# Designing a nanobody against a bacterial STAS domain

The target is a bacterial STAS domain protein, and the binder is a nanobody, numbered sequentially along its chain rather than by an antibody scheme. All structures and effects on binding here are computed, not measured.

Target sequence: MLSPKVELRTEQGILYAEFWDCLRLDPAPVKDLLSKYKTAAAEGSRPDLIIDFSGVTFAGSAALSGFVNLQRTCRQNGGRILLCNLEPTVSEAFRLSRLDSMFSFVADPPAAFQALDA

Starting design: QVQLVESGGGLVQAGGSLRLSCAASGYTESIYISGWFRQAPGKEREGVAAMSLRSGETLYADSVKGRFTISRDKGKNTVYLQMDSLKPEDTATYYCAAYSKRPGERTKRHWGQGTQVTVSS

A model of the two together, with the target as the first chain:
Amino acid sequence: MLSPKVELRTEQGILYAEFWDCLRLDPAPVKDLLSKYKTAAAEGSRPDLIIDFSGVTFAGSAALSGFVNLQRTCRQNGGRILLCNLEPTVSEAFRLSRLDSMFSFVADPPAAFQALDA
Amino acid sequence: QVQLVESGGGLVQAGGSLRLSCAASGYTESIYISGWFRQAPGKEREGVAAMSLRSGETLYADSVKGRFTISRDKGKNTVYLQMDSLKPEDTATYYCAAYSKRPGERTKRHWGQGTQVTVSS
Repeated sequence: MLSPKVELRTEQGILYAEFWDCLRLDPAPVKDLLSKYKTAAAEGSRPDLIIDFSGVTFAGSAALSGFVNLQRTCRQNGGRILLCNLEPTVSEAFRLSRLDSMFSFVADPPAAFQALDA
Repeated sequence: QVQLVESGGGLVQAGGSLRLSCAASGYTESIYISGWFRQAPGKEREGVAAMSLRSGETLYADSVKGRFTISRDKGKNTVYLQMDSLKPEDTATYYCAAYSKRPGERTKRHWGQGTQVTVSS
């Protein structure tokens, strides 16, 4: 059985997602994150989400479209998504796909928590 | 905790070969991906090759596919980059990277100090 490629937990009262063991980030882990986020929000979690890209080595354009659905769902719950720890080539993938203006990027987790007033 | 030491860089003529080594020490059982990045002067760092140490799966940048091969020696905690058919545009500082994760903690990225590869025409 393959280990999950996305982990969702609570850190400092905020939902914190981490992709790991993702040589190339594919759509499936992003869909899995959406499902986990919906469950956590339905159980009463604060609707904000920090996504840590430390474990992502490469990202394909197919996976990036899945973040649009995640952003829409998070916004509907009144939350914000912050993305952090992106390698330059991964952040370039967002920009080349014209998705960069839809998301908030910060350098690292401390910056993300500070931005959410945690 | 985790230290990475690269070796094998140098000056080589176009068409030549080099083999880079990355020896990991410290708490290495938490490493799940090892890889190679490079940075040429005036350019952003770019991924070259990576390997999942859990599955053995590998991935390469298009610019090096077919010329570079990443491999490992599990017994020595060492990851290699075999670079064949080298071109002047491969000239860069090459960095070994490792990604580690412990239960309940965030992924940590570890970088070596870098080794220079210069390919002369």

The binder's CDR1 and CDR2 sit around target Trp20, Asp21 and Leu23. Its CDR3 lies across a strand surface bearing target Glu7, Arg9, Glu11 and Glu18, while its framework meets target Glu87 and Pro88. Mutations always refer to the binder.

## 1. S52N, K101N

Per the model, S52N with K101N probably lowers affinity sharply. In the starting design, binder Ser52 hydrogen-bonds to target Asp21, and binder Lys101 forms salt bridges with target Glu7 and Glu18. A neutral asparagine cannot replace that charge, but the variant has no reliable placement, so neither mutation can be singled out.

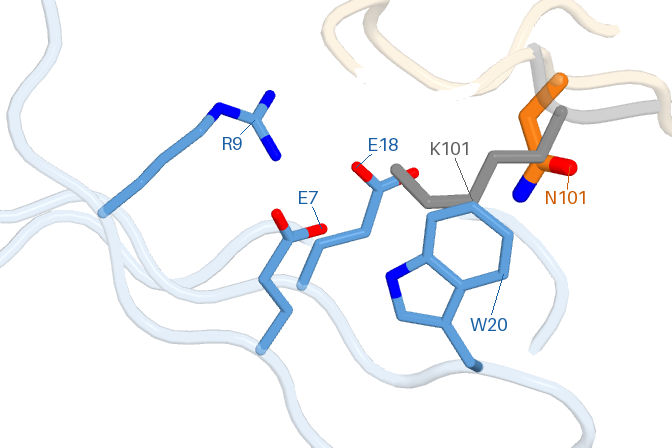
K101N beside target Glu7, Arg9, Glu18 and Trp20, with the old side chain gray, the new one orange and target residues blue. Dashes in these pictures mark polar contacts in a single prediction; the text follows the consensus of the predictions, so the two can differ.

## 2. I33A, A50I, R109K

Next to the starting design, the I33A, A50I, R109K variant is predicted to bind better. In CDR1, Ala33 gives up isoleucine's contacts with target Asp21 and Leu23. In CDR2, Ile50 rests against target Leu23, Thr57 and Phe58, which alanine hardly reached, plausibly burying more nonpolar surface. Binder Lys109 keeps the salt bridge to target Glu87 but drops arginine's hydrogen bonds to the target backbone.

New hydrogen bonds also join binder Tyr99 to target Thr57, and the binder's Gly104 backbone to target Glu7. The three mutations share the credit and are carried forward as the best design so far.

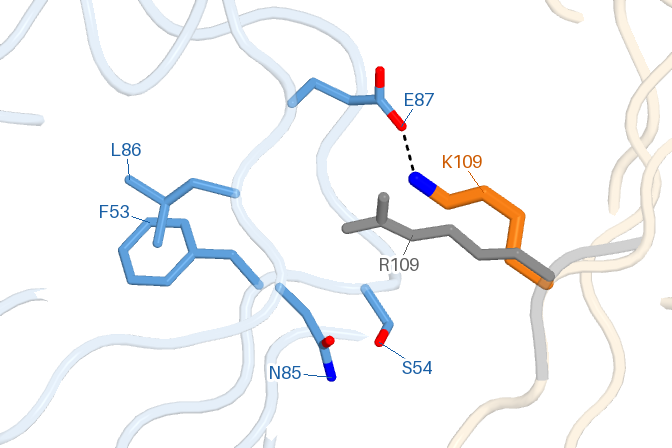
R109K beside target Ser54, Asn85 and Glu87.

## 3. Y32H, R54N, T107K

If Y32H, R54N and T107K are made, binding is likely to be much poorer. They replace the binder's tyrosine against target Trp20, its arginine paired with target Asp21, and its threonine hydrogen-bonded to target Glu18. Disturbing all three CDRs at once may be too much, though the model cannot place this variant well enough to show why. The mutations are dropped.

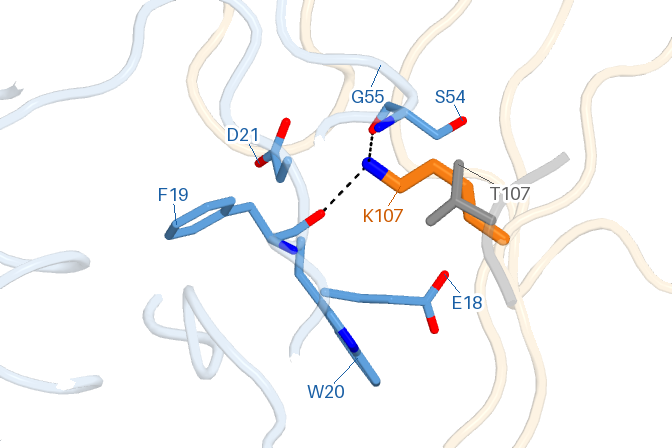
T107K beside target Glu18, Phe19, Trp20 and Ser54.

## 4. Y32K, G104A

With Y32K and G104A, predicted engagement of the target wanes. Binder Lys32 loses tyrosine's contacts with target Trp20 and Asp21, and binder Ala104 loses the backbone hydrogen bond to target Glu7. A flexible, charged chain may cover tryptophan poorly, but either loss could matter. Neither mutation is kept.

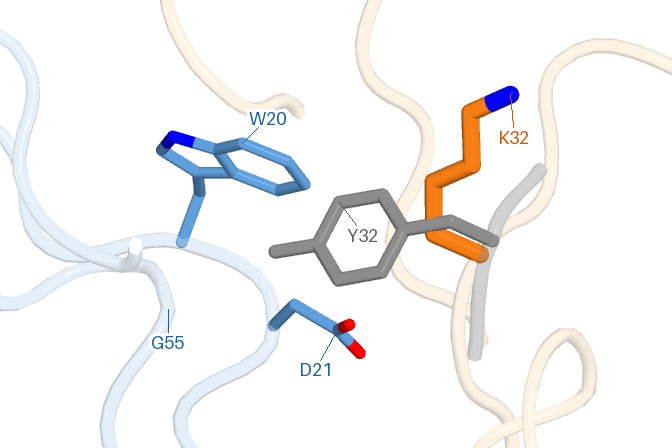
Y32K beside target Trp20, Asp21 and Gly55.

## 5. R54S, S55F, R106F

Per the model, combining R54S, S55F and R106F probably weakens binding greatly. Binder Ser54 only grazes target Asp21, and binder Phe106 lies against target Glu11 and Tyr16 without arginine's salt bridge. Binder Phe55 gains contacts with target Met1, Leu2 and Asp21, but these apparently cannot repay the lost charge pairs. The variant is set aside.

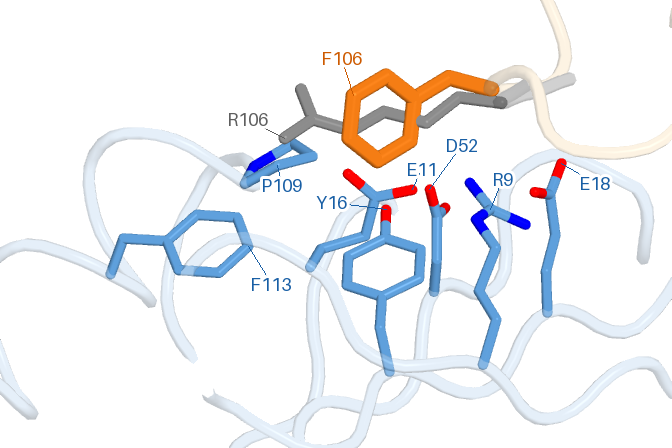
R106F beside target Arg9, Glu11, Tyr16 and Pro109.

## 6. E57Q, Y99R, E105S

Next to the best design so far, the E57Q, Y99R, E105S variant is predicted to bind far worse. Binder Arg99 trades tyrosine's hydrogen bond to target Thr57 for one to the target's Ser54 backbone. Binder Gln57 loosens from target Met1 and Leu23, while position 105 stays peripheral. Binder Phe37 loses target Thr57 and Glu87, and binder Ile50 loses target Phe58, suggesting that this side of the interface opens. Nothing is carried forward.

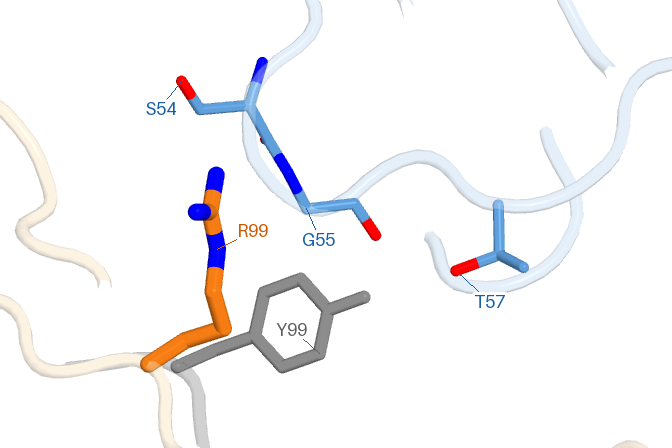
Y99R beside target Ser54, Gly55 and Thr57.

## 7. Y32H, S52D, S55T

If Y32H, S52D and S55T are introduced, binding is expected to be far poorer. The nanobody settles differently: its His32 lies at target Thr57 and Thr89, away from Trp20, its Asp52 meets target Phe58, and its Thr55 brushes target Arg24. Placing an acid near target Asp21 may disfavor the original arrangement, although no design tests that alone. The set is discarded.

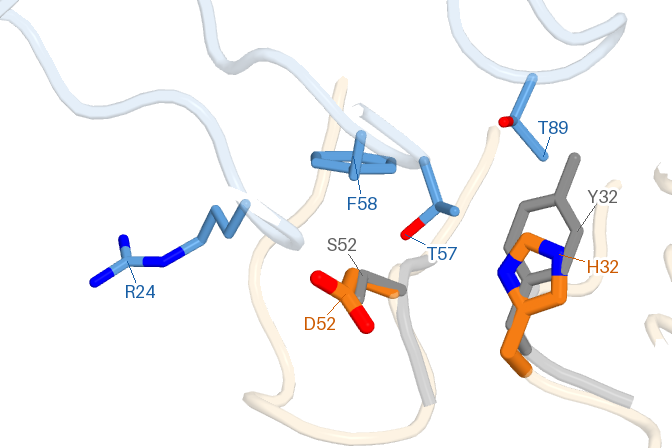
Y32H and S52D with target Arg24, Thr57, Phe58 and Thr89, the old binder laid onto the new pose.

## 8. S55Y, K101S, T107I

With S55Y, K101S and T107I, modelled engagement falls steeply. Binder Ser101 still touches target Trp20 but has no salt bridges to Glu7 or Glu18. Binder Ile107 keeps the backbone hydrogen bond to target Glu18 and touches more surface, yet lacks threonine's hydrogen-bonding hydroxyl. Binder Tyr55 reaches target Asp21, while binder Tyr32 loses target Trp20 and binder Gly104 loses target Glu7. Added bulk seems a poor exchange for polar partners at these glutamates, and the variant is dropped.

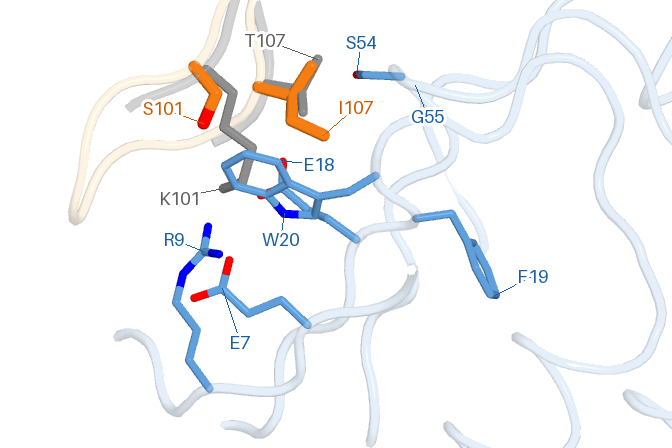
T107I and K101S beside target Glu7, Glu18, Trp20 and Ser54.

## 9. I50V, K101N, R106S

Per the model, I50V with K101N and R106S probably lowers affinity. Binder Val50 keeps isoleucine's partners, and binder Ala33 and Tyr99 now reach target Leu23. In CDR3, however, Asn101 retains only target Trp20, Ser106 has no lasting contact, and Gly104 loses its bond to target Glu7. The missing salt bridges to target Glu7, Glu11 and Glu18 are the likeliest cost. This combination is not kept.

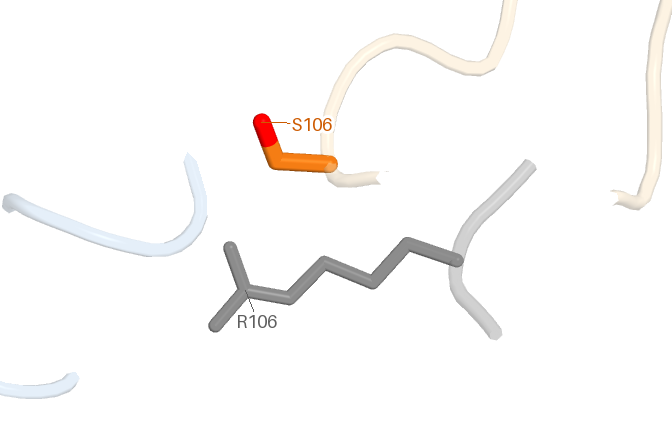
R106S, with the old binder laid onto the new pose and no target residue close enough to draw.

## 10. R54F, S55A

Against the best design so far, the R54F, S55A variant is predicted to bind worse. Binder Phe54 removes an unfavorable approach to target Lys5, but it also gives up the salt bridge to target Asp21. Binder position 55 has no stable contact before or after, so the lost charge pair is the more plausible cause. Both mutations are dropped.

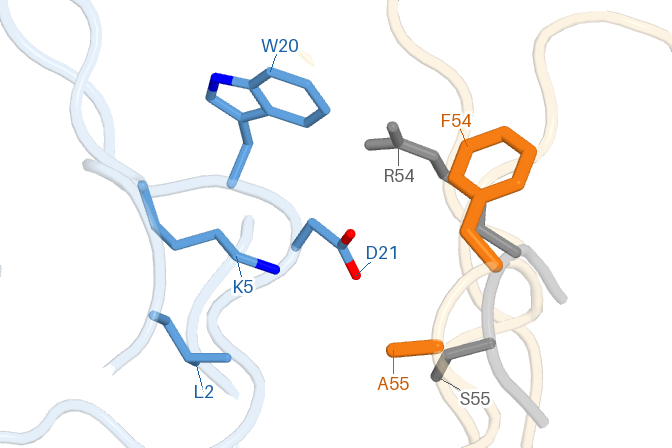
R54F and S55A beside target Leu2, Lys5, Trp20 and Asp21.

## 11. I50V, L59F

If I50V and L59F are made, binding is likely to be better. Both CDR2 positions keep their partners: Val50 meets target Leu23, Thr57 and Phe58, and Phe59 meets target Leu23, Arg24 and Phe58. Binder Ala33 and Tyr99 also close onto target Leu23. A broad aromatic ring beside a smaller valine may fit this largely nonpolar patch more snugly. The pair is carried forward as the best design so far.

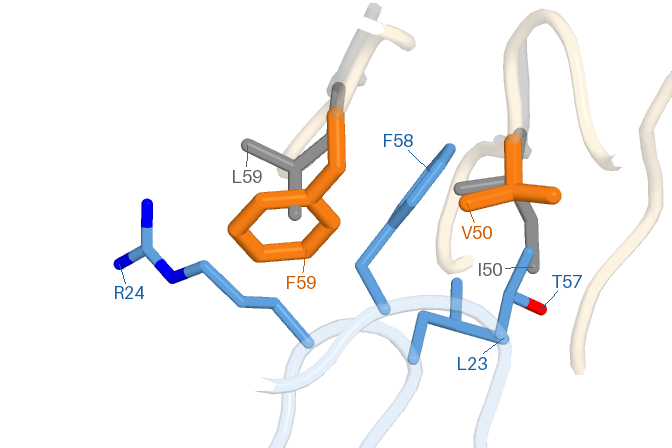
L59F and I50V beside target Leu23, Arg24, Thr57 and Phe58.

## 12. V50I, S55N

With V50I and S55N, predicted engagement stays about the same. Binder Ile50 touches the same residues as valine, binder Asn55 has no lasting partner, and binder Ser52 loses a hydrogen bond to target Asp21. Restoring isoleucine at little apparent cost hints that Phe59 drives the gain in design 11. Val50 and Ser55 stay.

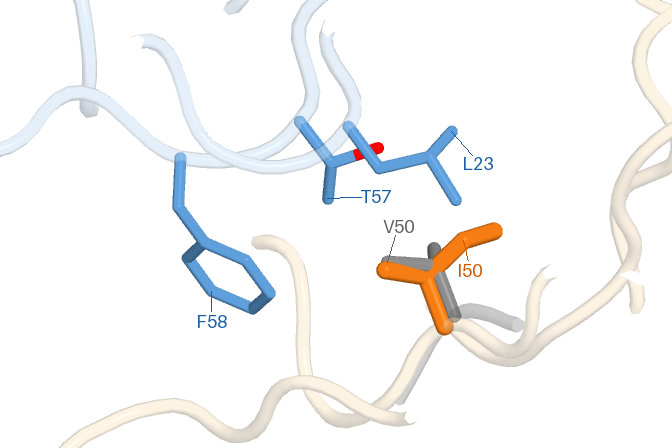
V50I beside target Leu23, Thr57 and Phe58.

## 13. M51L, S55T

Per the model, M51L with S55T probably leaves affinity about unchanged. Binder Leu51 only skims target Leu23, as methionine does. Binder Thr55 exchanges faint contact with target Met1 and Leu2 for faint contact with Asp21. Both positions appear too peripheral for such mild changes to matter, and neither mutation is adopted.

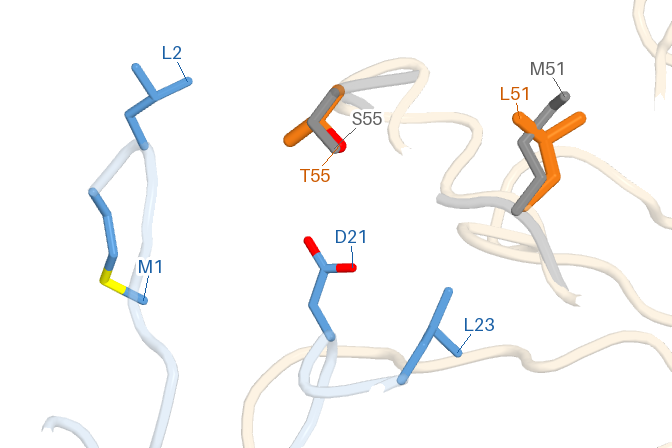
S55T and M51L beside target Met1, Leu2, Asp21 and Leu23.

## 14. V50I, R106K

Next to the best design so far, the V50I, R106K variant is computed to bind worse. Binder Lys106 keeps the salt bridge to target Glu11 and the contacts with Tyr16 and Pro109. Binder Ile50 keeps valine's partners, and binder Ser52 again loses target Asp21. Since design 12 tolerates those last changes, suspicion falls on the lysine, though the contacts do not explain the drop. Neither mutation stays.

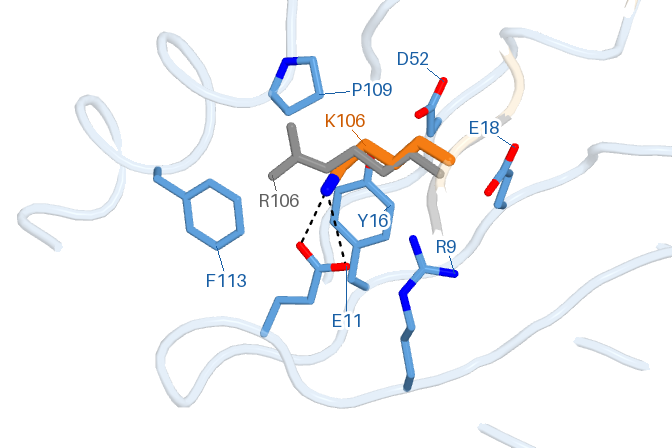
R106K beside target Arg9, Glu11, Tyr16 and Pro109.

## 15. R54G, R106S, T107K

If R54G, R106S and T107K are combined, binding is likely to be much poorer. Binder Gly54 and Ser106 lose arginine's salt bridges to target Asp21 and Glu11, respectively. Binder Lys107 bonds to the target backbone at Phe19 and Ser54 in place of threonine's hydrogen bonds to Glu18. Binder Lys101 also loses its salt bridges, and binder Tyr99 its bond to target Thr57. The polar network appears to unravel, and the set is discarded.

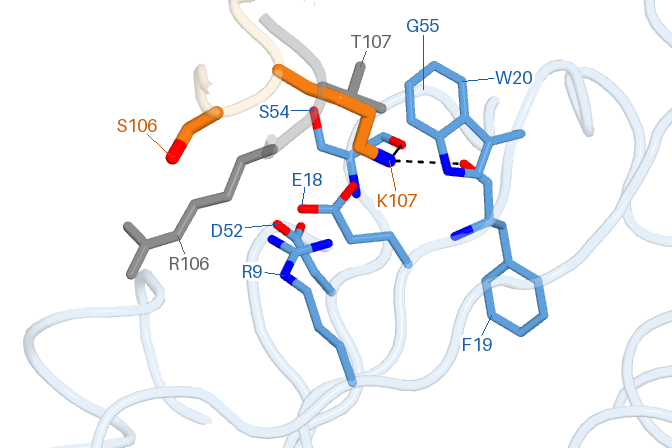
T107K and R106S with target Arg9, Glu18, Phe19 and Ser54.

## 16. Y32I, F59Y, K101W

With Y32I, F59Y and K101W, predicted engagement drops sharply. The mutations remove the binder's ring against target Trp20, add a hydroxyl near target Leu23 and Phe58, and put a bulky neutral group where lysine pairs with target Glu7 and Glu18. The lost charge is a reasonable suspect, but no dependable complex emerges to confirm it. None is kept.

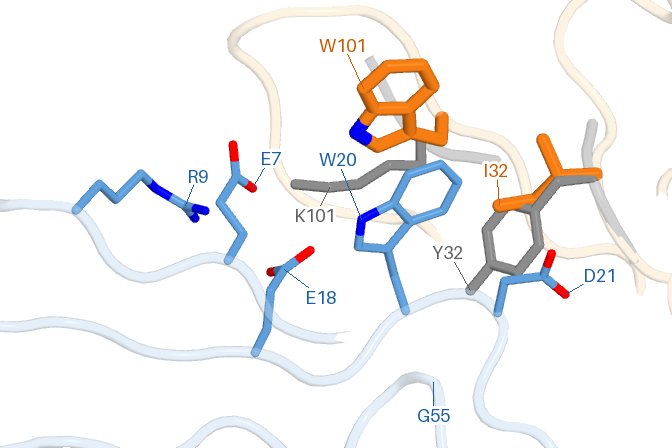
K101W and Y32I near target Glu7, Glu18, Trp20 and Asp21, the variant laid onto the earlier design's pose.

## 17. Y32I, Y99N

Per the model, Y32I with Y99N probably makes little difference to affinity. Binder Ile32 loses target Asp21 but still covers Trp20, so a nonpolar side chain may suffice there. Binder Asn99 loses the hydrogen bond to target Thr57 and only brushes Leu23, Ser54 and Gly55, suggesting that tyrosine's contacts are dispensable. With no gain, both tyrosines stay.

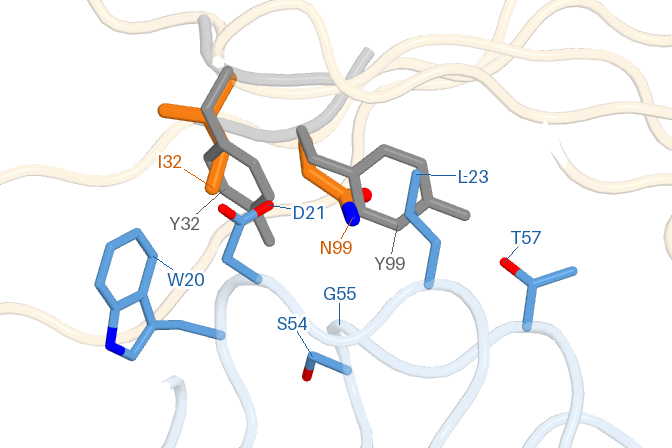
Y99N and Y32I beside target Trp20, Asp21, Leu23 and Thr57.

## 18. S52F, K101M, G104R

Compared with the best design so far, the S52F, K101M, G104R variant is predicted to bind far worse. Binder Phe52 cannot make serine's hydrogen bond to target Asp21, and binder Met101 has lysine's reach without its charge. Arg104 enlarges a binder residue beside target Glu7. The model finds no trustworthy arrangement, so the cause stays uncertain, and the variant is dropped.

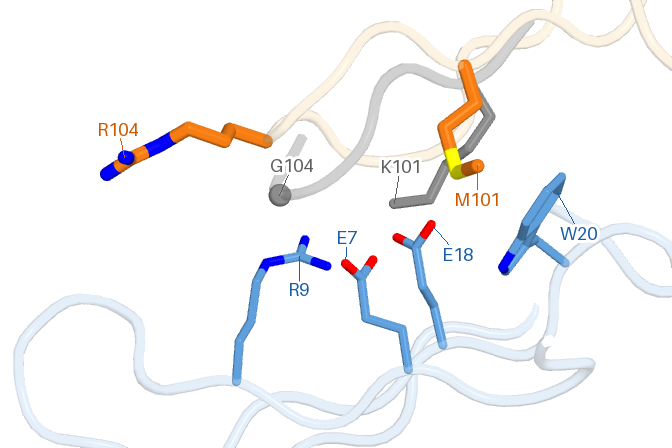
K101M and G104R near target Glu7, Arg9, Glu18 and Trp20, the variant laid onto the earlier design's pose.

## 19. S55G, G104K

If S55G and G104K are made, binding is likely to be comparable. Binder Gly55 sheds only marginal contacts with target Met1 and Leu2. Binder Lys104 keeps the backbone hydrogen bond to target Glu7, so that bond does not require glycine, but it adds no salt bridge. Neither mutation is adopted.

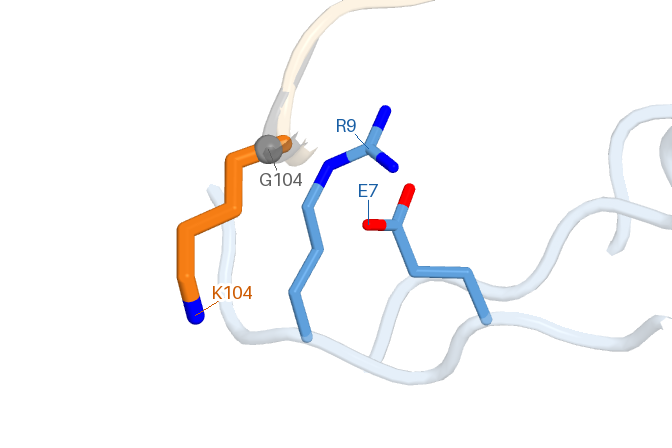
G104K beside target Glu7 and Arg9.

## The final design

Design 11 is the best overall. It carries I33A, A50V, L59F and R109K relative to the start and is predicted to bind far better, with a confidently modelled interface.

Final sequence: QVQLVESGGGLVQAGGSLRLSCAASGYTESIYASGWFRQAPGKEREGVAVMSLRSGETFYADSVKGRFTISRDKGKNTVYLQMDSLKPEDTATYYCAAYSKRPGERTKKHWGQGTQVTVSS

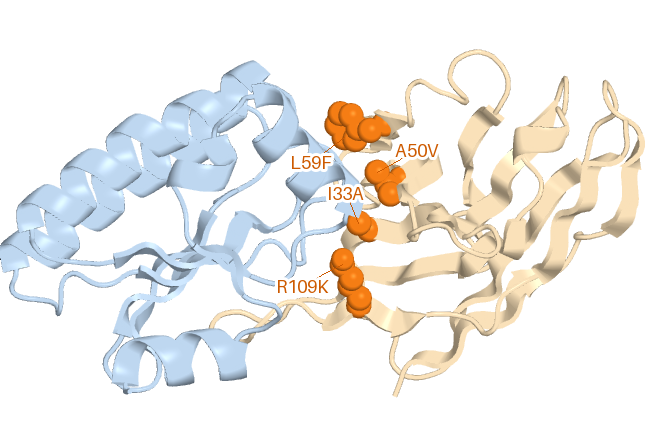
The final complex, with the target pale blue, the binder pale orange and side chains that differ from the start as orange spheres.

## What this target wants

The predictions favor nonpolar cover for target Leu23, Thr57 and Phe58: valine or isoleucine at binder position 50 and phenylalanine at 59, alongside a small Ala33. Target Trp20 appears to suit tyrosine or isoleucine at binder position 32.

They also favor positive side chains facing the target's acids. Binder Arg54 pairs with target Asp21, Lys101 with Glu7 and Glu18, Arg106 with Glu11, and Lys109 and Arg45 with Glu87. Small hydroxyl side chains complete the network, with binder Ser52 at target Asp21 and binder Thr107 at target Glu18.

Every design that removes the charge at binder position 54, 101 or 106, or replaces Ser52 or Thr107, is predicted to bind worse, though always with other mutations present. Those changes are best avoided, and even lysine at 106 looks unfavorable. Binder Leu51, Asn99, Lys104 and small residues at 55 appear tolerated but bring no predicted gain.